# Editing a nanobody against a Sel1 repeat protein

This site on a Sel1 repeat family protein from Parvularcula mixes aliphatic and aromatic side chains with polar and charged ones, spread over helices and an adjoining loop. A binder has to cover the greasy parts without stranding polar groups away from water. All structures and binding changes here are computed, and none is measured.

Target sequence: MSIETRIEEILSAERVPSADEMYRMGIEASTGVEGGGVDLVAAHKWFNLAALQGNEEAMFYRRQITEEMDSRQVAAAQRDAREWLRKHRPAVTPAA

Starting nanobody: DVQLVESGGGLVQAGGSLGLSCAASGTRMILLTVGWYRQAPGKQREMVATSDAGGSTNYADSAKGRFTISRDNAKNTVYLQMNSLKPEDTAVYYCNYLPPPVGGERPQYWGQGTQVTVSS

Computed backbone of the complex, before any changes:
Amino acid sequence: MSIETRIEEILSAERVPSADEMYRMGIEASTGVEGGGVDLVAAHKWFNLAALQGNEEAMFYRRQITEEMDSRQVAAAQRDAREWLRKHRPAVTPAA
Amino acid sequence: DVQLVESGGGLVQAGGSLGLSCAASGTRMILLTVGWYRQAPGKQREMVATSDAGGSTNYADSAKGRFTISRDNAKNTVYLQMNSLKPEDTAVYYCNYLPPPVGGERPQYWGQGTQVTVSS
């Protein structure tokens, strides 16, 4: 089972994941422990999103996995996080 | 599936040295707490050394100054360098991987073990 399948289950329930759920998705993507394999780009994205919502542990783990990523992977993760926010942005405020 | 395979065990004379390794597949250890545990016949499994994702290490009193845990995240492998070995170090050595806790849950992954025998 992939981390993306879990994301689709959350989104099909019309609910935005909490910071803790995003953090869990990041852990699962970075470690592969749920059997979906390792995807550091997805993990970085989920840690970044969780950190933006106040999860301090996600900030630490994002930095750790970045040590195993090249600049193209980090850029892809950052682009994916921005795209996720555009699609699921709360009603409060777009950044630009 | 996560699989952990220890190697490097064997027979060594007291005062000697031995290096253990544990290779993982199905996971990446960058965020894992990794560790070495041992179990002598008739005794409970006990911690020897651990290394967390931030690089902090912890050693049992019996291992301090003699054993060194290290990790190579690129090779997905954890090591235990054992120096000044004593007969009481004779045990089966197991590696162990723990993901960060999420909601209080922290499943553990264990290898099958490698025998270390220290002759007097």
């Amino acid at each position: 089972m992939s981390i993306e399948t879990r994301i689709e289950e959350i989104l099909s329930a019309e609910r935005v994941p909490s910071a803790d759920e995003m953090y869990r998705m990041g852990i699962e993507a970075s470690t592969g422990v749920e059997g979906g394999g390792v995807d550091l780009v997805a993990a970085h994205k989920w840690f970044n999103l969780a950190a933006l919502q106040g999860n301090e542990e996600a900030m630490f783990y994002r930095r750790q996995i970045t040590e195993e990523m090249d600049s193209r992977q980090v850029a892809a993760a950052q682009r994916d996080a921005r795209e996720w926010l555009r699609k699921h942005r709360p009603a409060v405020t777009p950044a630009a | 599936d996560v699989q952990l395979v220890e190697s490097g065990g064997g027979l060594v004379q007291a005062g000697g040295s031995l290096g253990l390794s544990c290779a993982a597949s199905g996971t990446r250890m960058i965020l894992l707490t990794v560790g070495w545990y041992r179990q002598a016949p008739g005794k409970q499994r006990e911690m020897v050394a651990t290394s967390d994702a931030g690089g902090s290490t912890n050693y049992a009193d019996s291992a301090k100054g003699r054993f060194t845990i290290s990790r190579d995240n690129a090779k997905n492998t954890v090591y235990l360098q054992m120096n000044s070995l004593k007969p009481e170090d004779t045990a089966v050595y197991y590696c162990n991987y723990l993901p960060p806790p999420v909601g209080g849950e922290r499943p553990q992954y264990w290898g099958q073990g490698t025998q270390v025998t220290v002759s007097s």

Numbering runs sequentially along each chain, without an antibody scheme. Every edit is to the nanobody. Each variant is compared with the baseline, the best design so far, and its edits are kept only if it improves on that design.

## P100E and P101E

Suppose P100E and P101E were present. Would predicted binding be poorer? Yes, far poorer. In the baseline, CDR3's P100 rests against target I27 and Y61, while P101 grazes target Y23. The variant has no reliable pose. Glutamates plausibly cost both ring contact and loop rigidity.

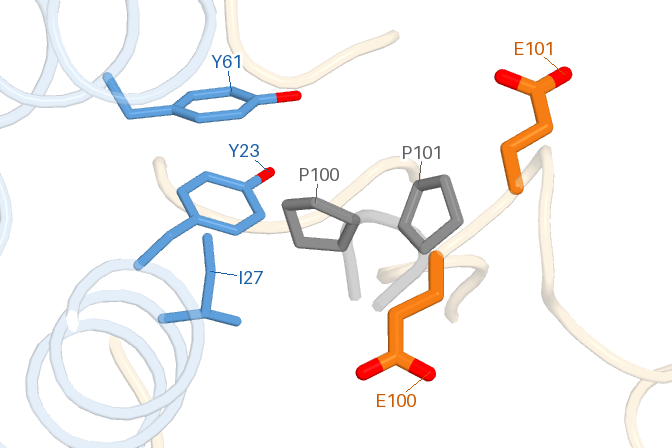
P100E and P101E on the baseline pose near target Y23, I27 and Y61, with old side chains gray, new ones orange and target residues blue. Only one of the repeated predictions is pictured each time, with dashes for its possible hydrogen bonds; the description keeps to bonds found in a majority of the models.

## G26I and L32Q

Would G26I with L32Q give a better predicted binder? No, a worse one. In CDR1, G26 skims target T31 and G32, and L32 leans on target T31. The variant cannot be placed confidently. Isoleucine may restrict the backbone, or glutamine may weaken a nonpolar contact.

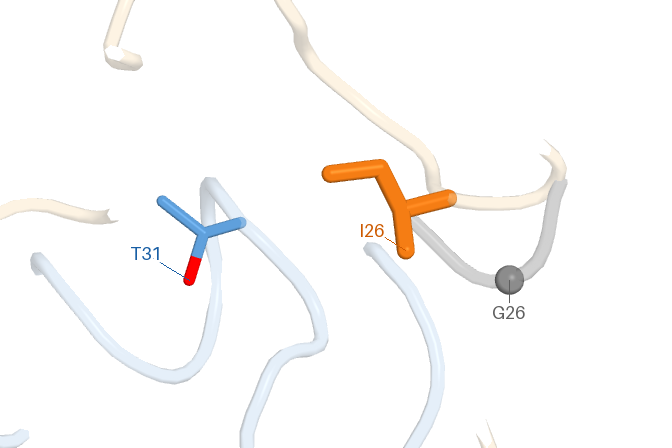
G26I on the baseline pose, beside target T31.

## R28Y and L31E

Do R28Y and L31E reduce predicted binding? Yes, greatly. CDR1's R28 contacts target V38 and forms a salt bridge with target E68; its L31 nestles among target F47, Y61, Q64 and I65. The new pose is uncertain, but burying a carboxylate in that largely nonpolar patch is probably costly.

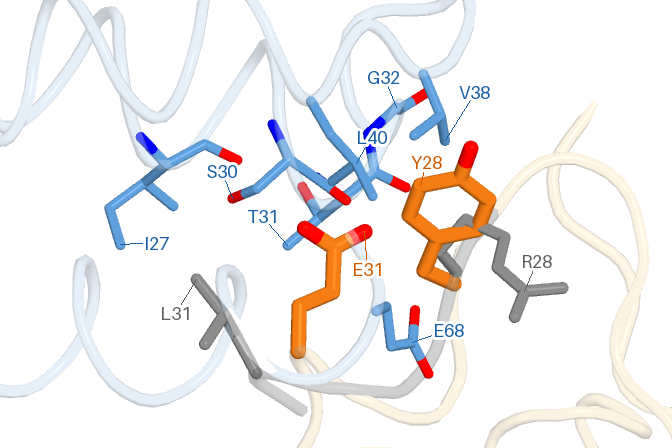
R28Y and L31E on the baseline pose, near target T31, V38 and E68.

## R28K and I30P

Suppose the binder carried R28K and I30P. Would it be poorer? Yes, the prediction is worse, with no dependable pose. Lysine keeps R28's charge but loses its broad guanidinium group. Proline may distort CDR1 where I30 meets target I65 and E68.

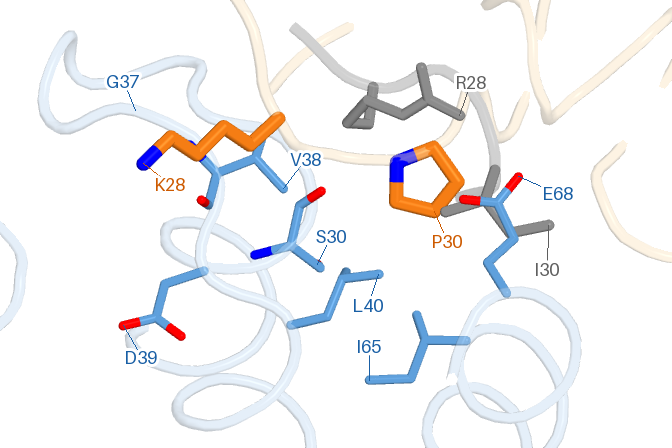
R28K and I30P on the baseline pose, near target V38, I65 and E68.

## G26L and L31Y

Would ordering G26L with L31Y give a better binder? No, a much worse one is predicted. Both edits add bulk to CDR1, and tyrosine may not fit where leucine sits by target F47 and Y61. Without a trustworthy pose, crowding remains an inference.

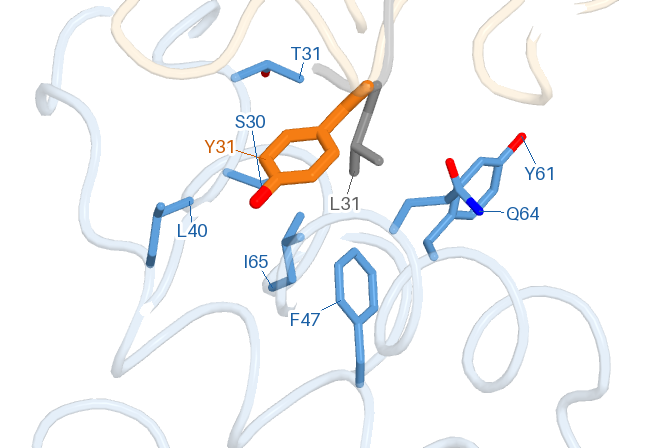
L31Y on the baseline pose, near target F47, Y61, Q64 and I65.

## T27I and L31H

Do T27I and L31H reduce computed binding? Yes, they do. Binder T27 hydrogen-bonds to the backbone of target T31, which an isoleucine side chain cannot do. Histidine brings a polar ring to L31's greasy patch. Either could matter, and the pose is unresolved.

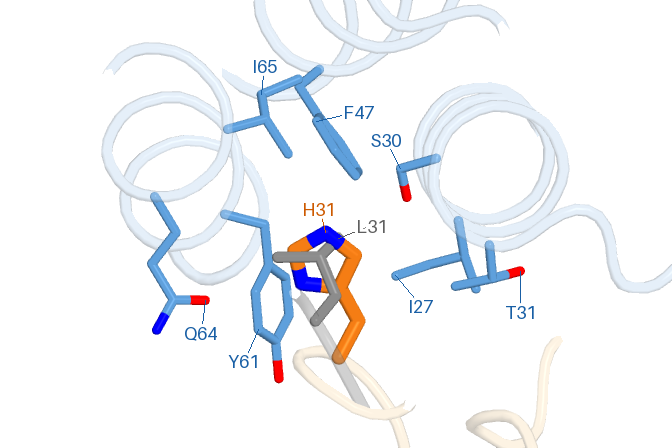
L31H among target F47, Y61, Q64 and I65.

## G55S and P99A

Suppose G55S and P99A were present. Would predicted binding suffer? No, it is far better, and this becomes the baseline. CDR2 position 55 makes no steady contact before or after, and A99 gives up proline's contact with target V33. Elsewhere, binder I30 gains target L40, while R28 loses its salt bridge. The loops may settle more favorably, but the contacts do not explain so large a gain.

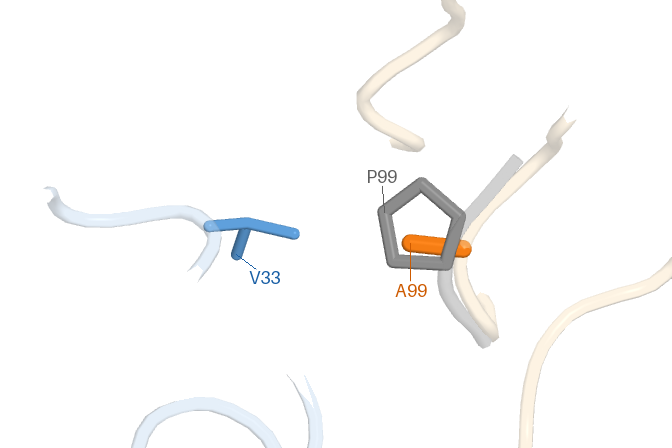
P99A beside target V33.

## R28T and P100S

Would R28T with P100S give a better predicted binder? No, a far worse one, with no convincing pose. Baseline R28 now makes a backbone-to-backbone hydrogen bond with target T31 and still touches target V38. Threonine may fall short of that valine, and serine offers target I27 and Y61 less nonpolar surface than proline.

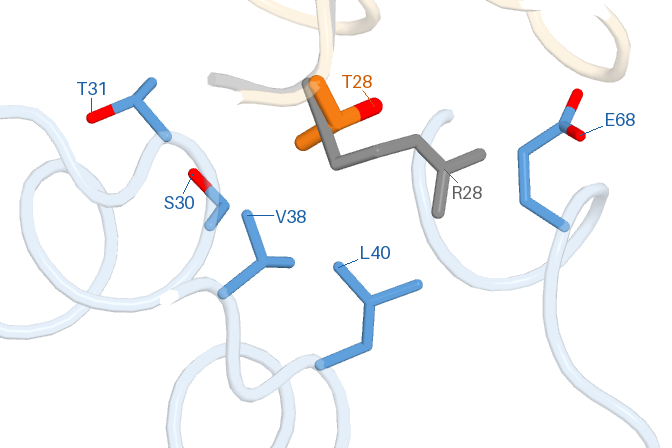
R28T near target T31, V38 and E68.

## L32I and Q108E

Do L32I and Q108E reduce predicted binding? No, they increase it, and both join the baseline. I32 touches target T31 just as leucine does, and CDR3 position 108 has no steady contact either way. The contacts leave this gain unexplained.

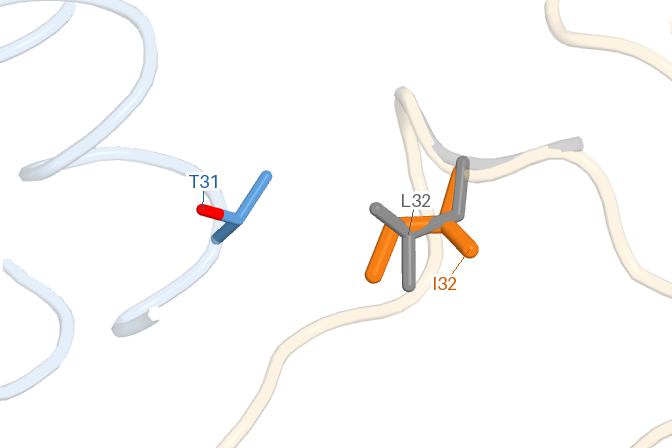
L32I beside target T31.

## A53L and G54T

Suppose CDR2 carried A53L and G54T. Would the binder be poorer? Yes, far poorer in the model. Alanine only brushes target F60, Y61 and Q64, whereas leucine presses against them, and R28 regains its salt bridge. However, T54 loses glycine's backbone hydrogen bond to target Q64. Added bulk may displace the loop, so more contact need not mean a better fit.

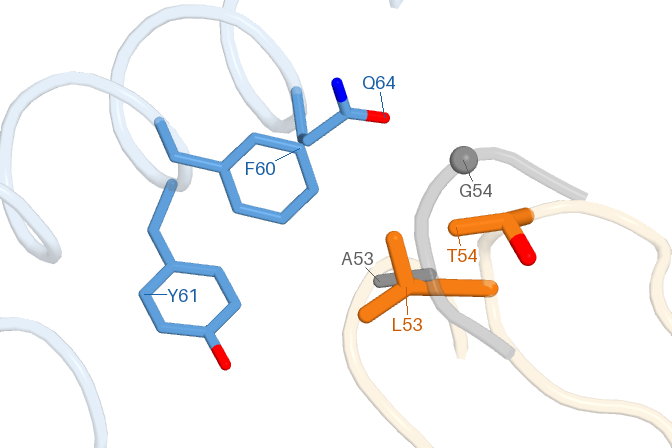
A53L and G54T beside target F60, Y61 and Q64.

## L31A and Y109H

Would ordering L31A with Y109H improve the binder? No, it is predicted to be much worse and cannot be positioned reliably. Alanine probably leaves leucine's patch underfilled, while histidine may cover target V33 less well than CDR3's Y109.

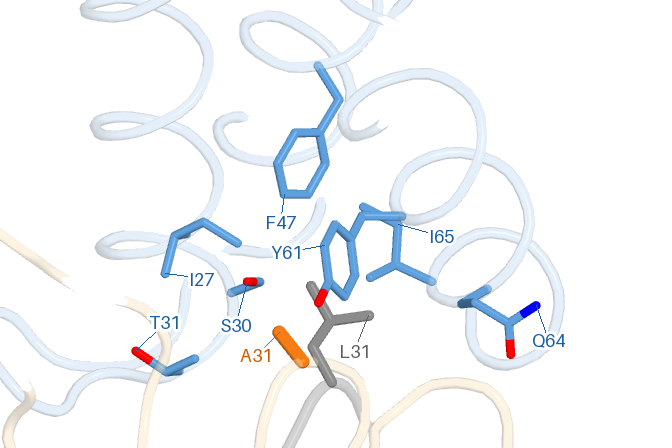
L31A near target F47, Y61, Q64 and I65.

## L31E and G54S

Do L31E and G54S reduce expected binding? Yes, sharply, and the pose is again uncertain. Glutamate fares badly with a second partner edit, consistent with a penalty for buried charge. Serine might also disturb G54's bond to target Q64.

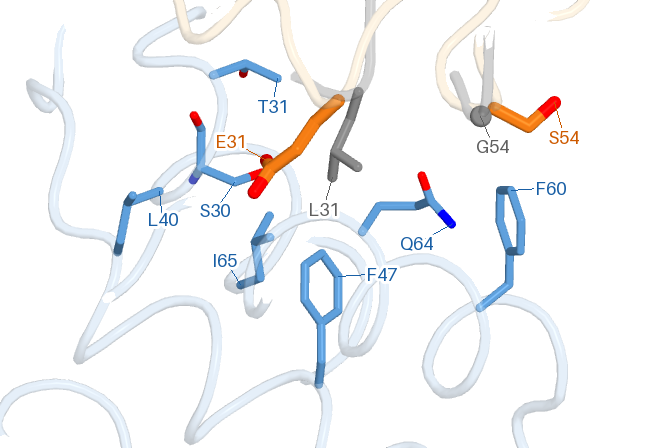
L31E and G54S on the baseline pose, near target F47, F60 and Q64.

## L31I and P107I

Suppose L31I and P107I were present. Would predicted binding be poorer? No, better, and both are kept. Binder I31 retains target Y61 but trades F47, Q64 and I65 for target I27 and T31. In CDR3, I107 keeps proline's contact with target V33 and adds E34. Isoleucine may fit either spot better; the pairing prevents assigning credit.

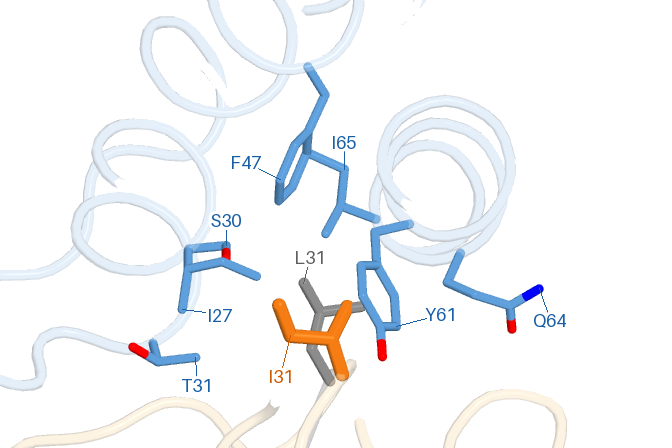
L31I among target I27, T31, F47 and Y61.

## I31V and P100K

Would I31V with P100K give a better predicted binder? No, a far worse one, in a different pose. V31 replaces isoleucine's packing with a backbone hydrogen bond to target Y61. K100 meets target T31 instead of I27 and Y61. Losing both nonpolar footholds plausibly explains the shift.

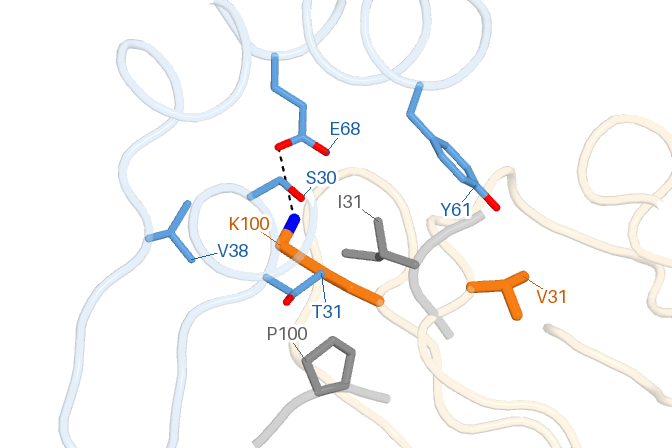
I31V and P100K near target T31 and Y61, with the old binder laid onto the new pose.

## T27N and R28Y

Do T27N and R28Y reduce modelled binding? Yes, by a wide margin, leaving no credible pose. Both original residues hydrogen-bond to target T31's backbone. Asparagine has different bonding geometry from threonine, and tyrosine's rigid ring may sit poorly beside target V38.

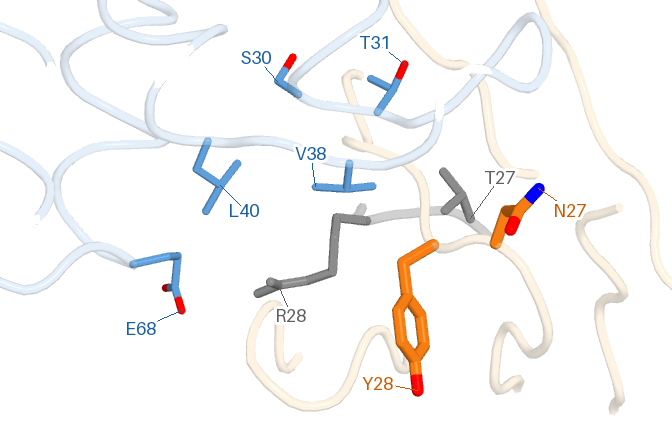
T27N and R28Y on the baseline pose, near target T31 and V38.

## I30N and I31L

Suppose I30N and I31L were present. Would the binder be poorer? Yes, much poorer by prediction. N30 keeps target E68 but loses L40, Q64 and I65, and framework N73 loses target E68. L31 recovers its earlier patch and R28 its salt bridge, without rescuing the variant. Since leucine serves in earlier baselines, asparagine is the likelier cause, though it is not tested alone.

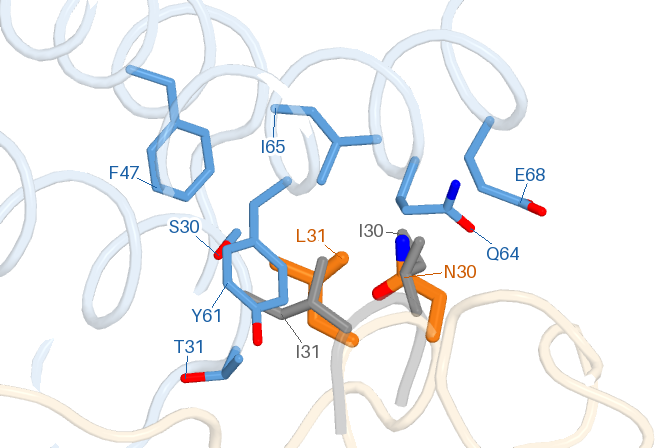
I30N and I31L near target Y61, Q64, I65 and E68.

## What this target wants

The best design carries L31I, L32I, G55S, P99A, P107I and Q108E. It has a confidently modelled interface and is predicted to bind far better than the start.

Final nanobody: DVQLVESGGGLVQAGGSLGLSCAASGTRMIIITVGWYRQAPGKQREMVATSDAGSSTNYADSAKGRFTISRDNAKNTVYLQMNSLKPEDTAVYYCNYLAPPVGGERIEYWGQGTQVTVSS

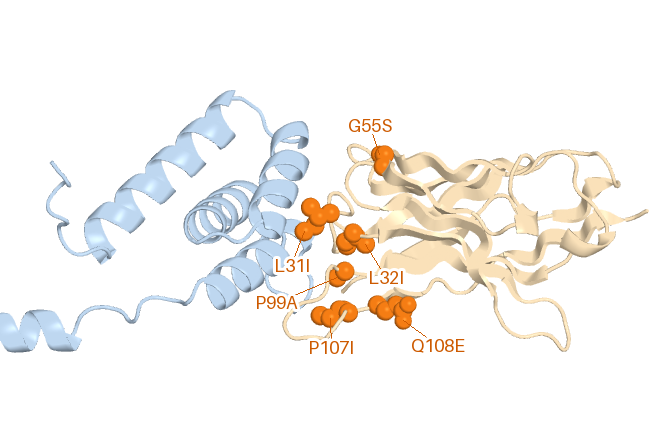
The final complex, with the target pale blue, the binder pale orange and changed side chains as orange spheres.

The predictions favor an aliphatic core in CDR1: isoleucine at 30 against target L40 and I65, and isoleucine or leucine at 31 and 32, near target Y61 and T31. Beside it, binder T27 and R28 hydrogen-bond to target T31's backbone. The salt bridge to target E68 appears dispensable.

In CDR2, they favor small A53 and G54, with the backbone bond to target Q64 intact. In CDR3, they favor nonpolar cover: P100 on target I27 and Y61, V102 on target R24 and I27, and I107 and Y109 on target V33.

Because every edit is paired, the cautions are inferences. The predictions disfavor charged or polar replacements at binder positions 30, 31 and 100, aromatic or undersized side chains at 31, replacing T27 or R28, and extra bulk at 26, 53 and 54.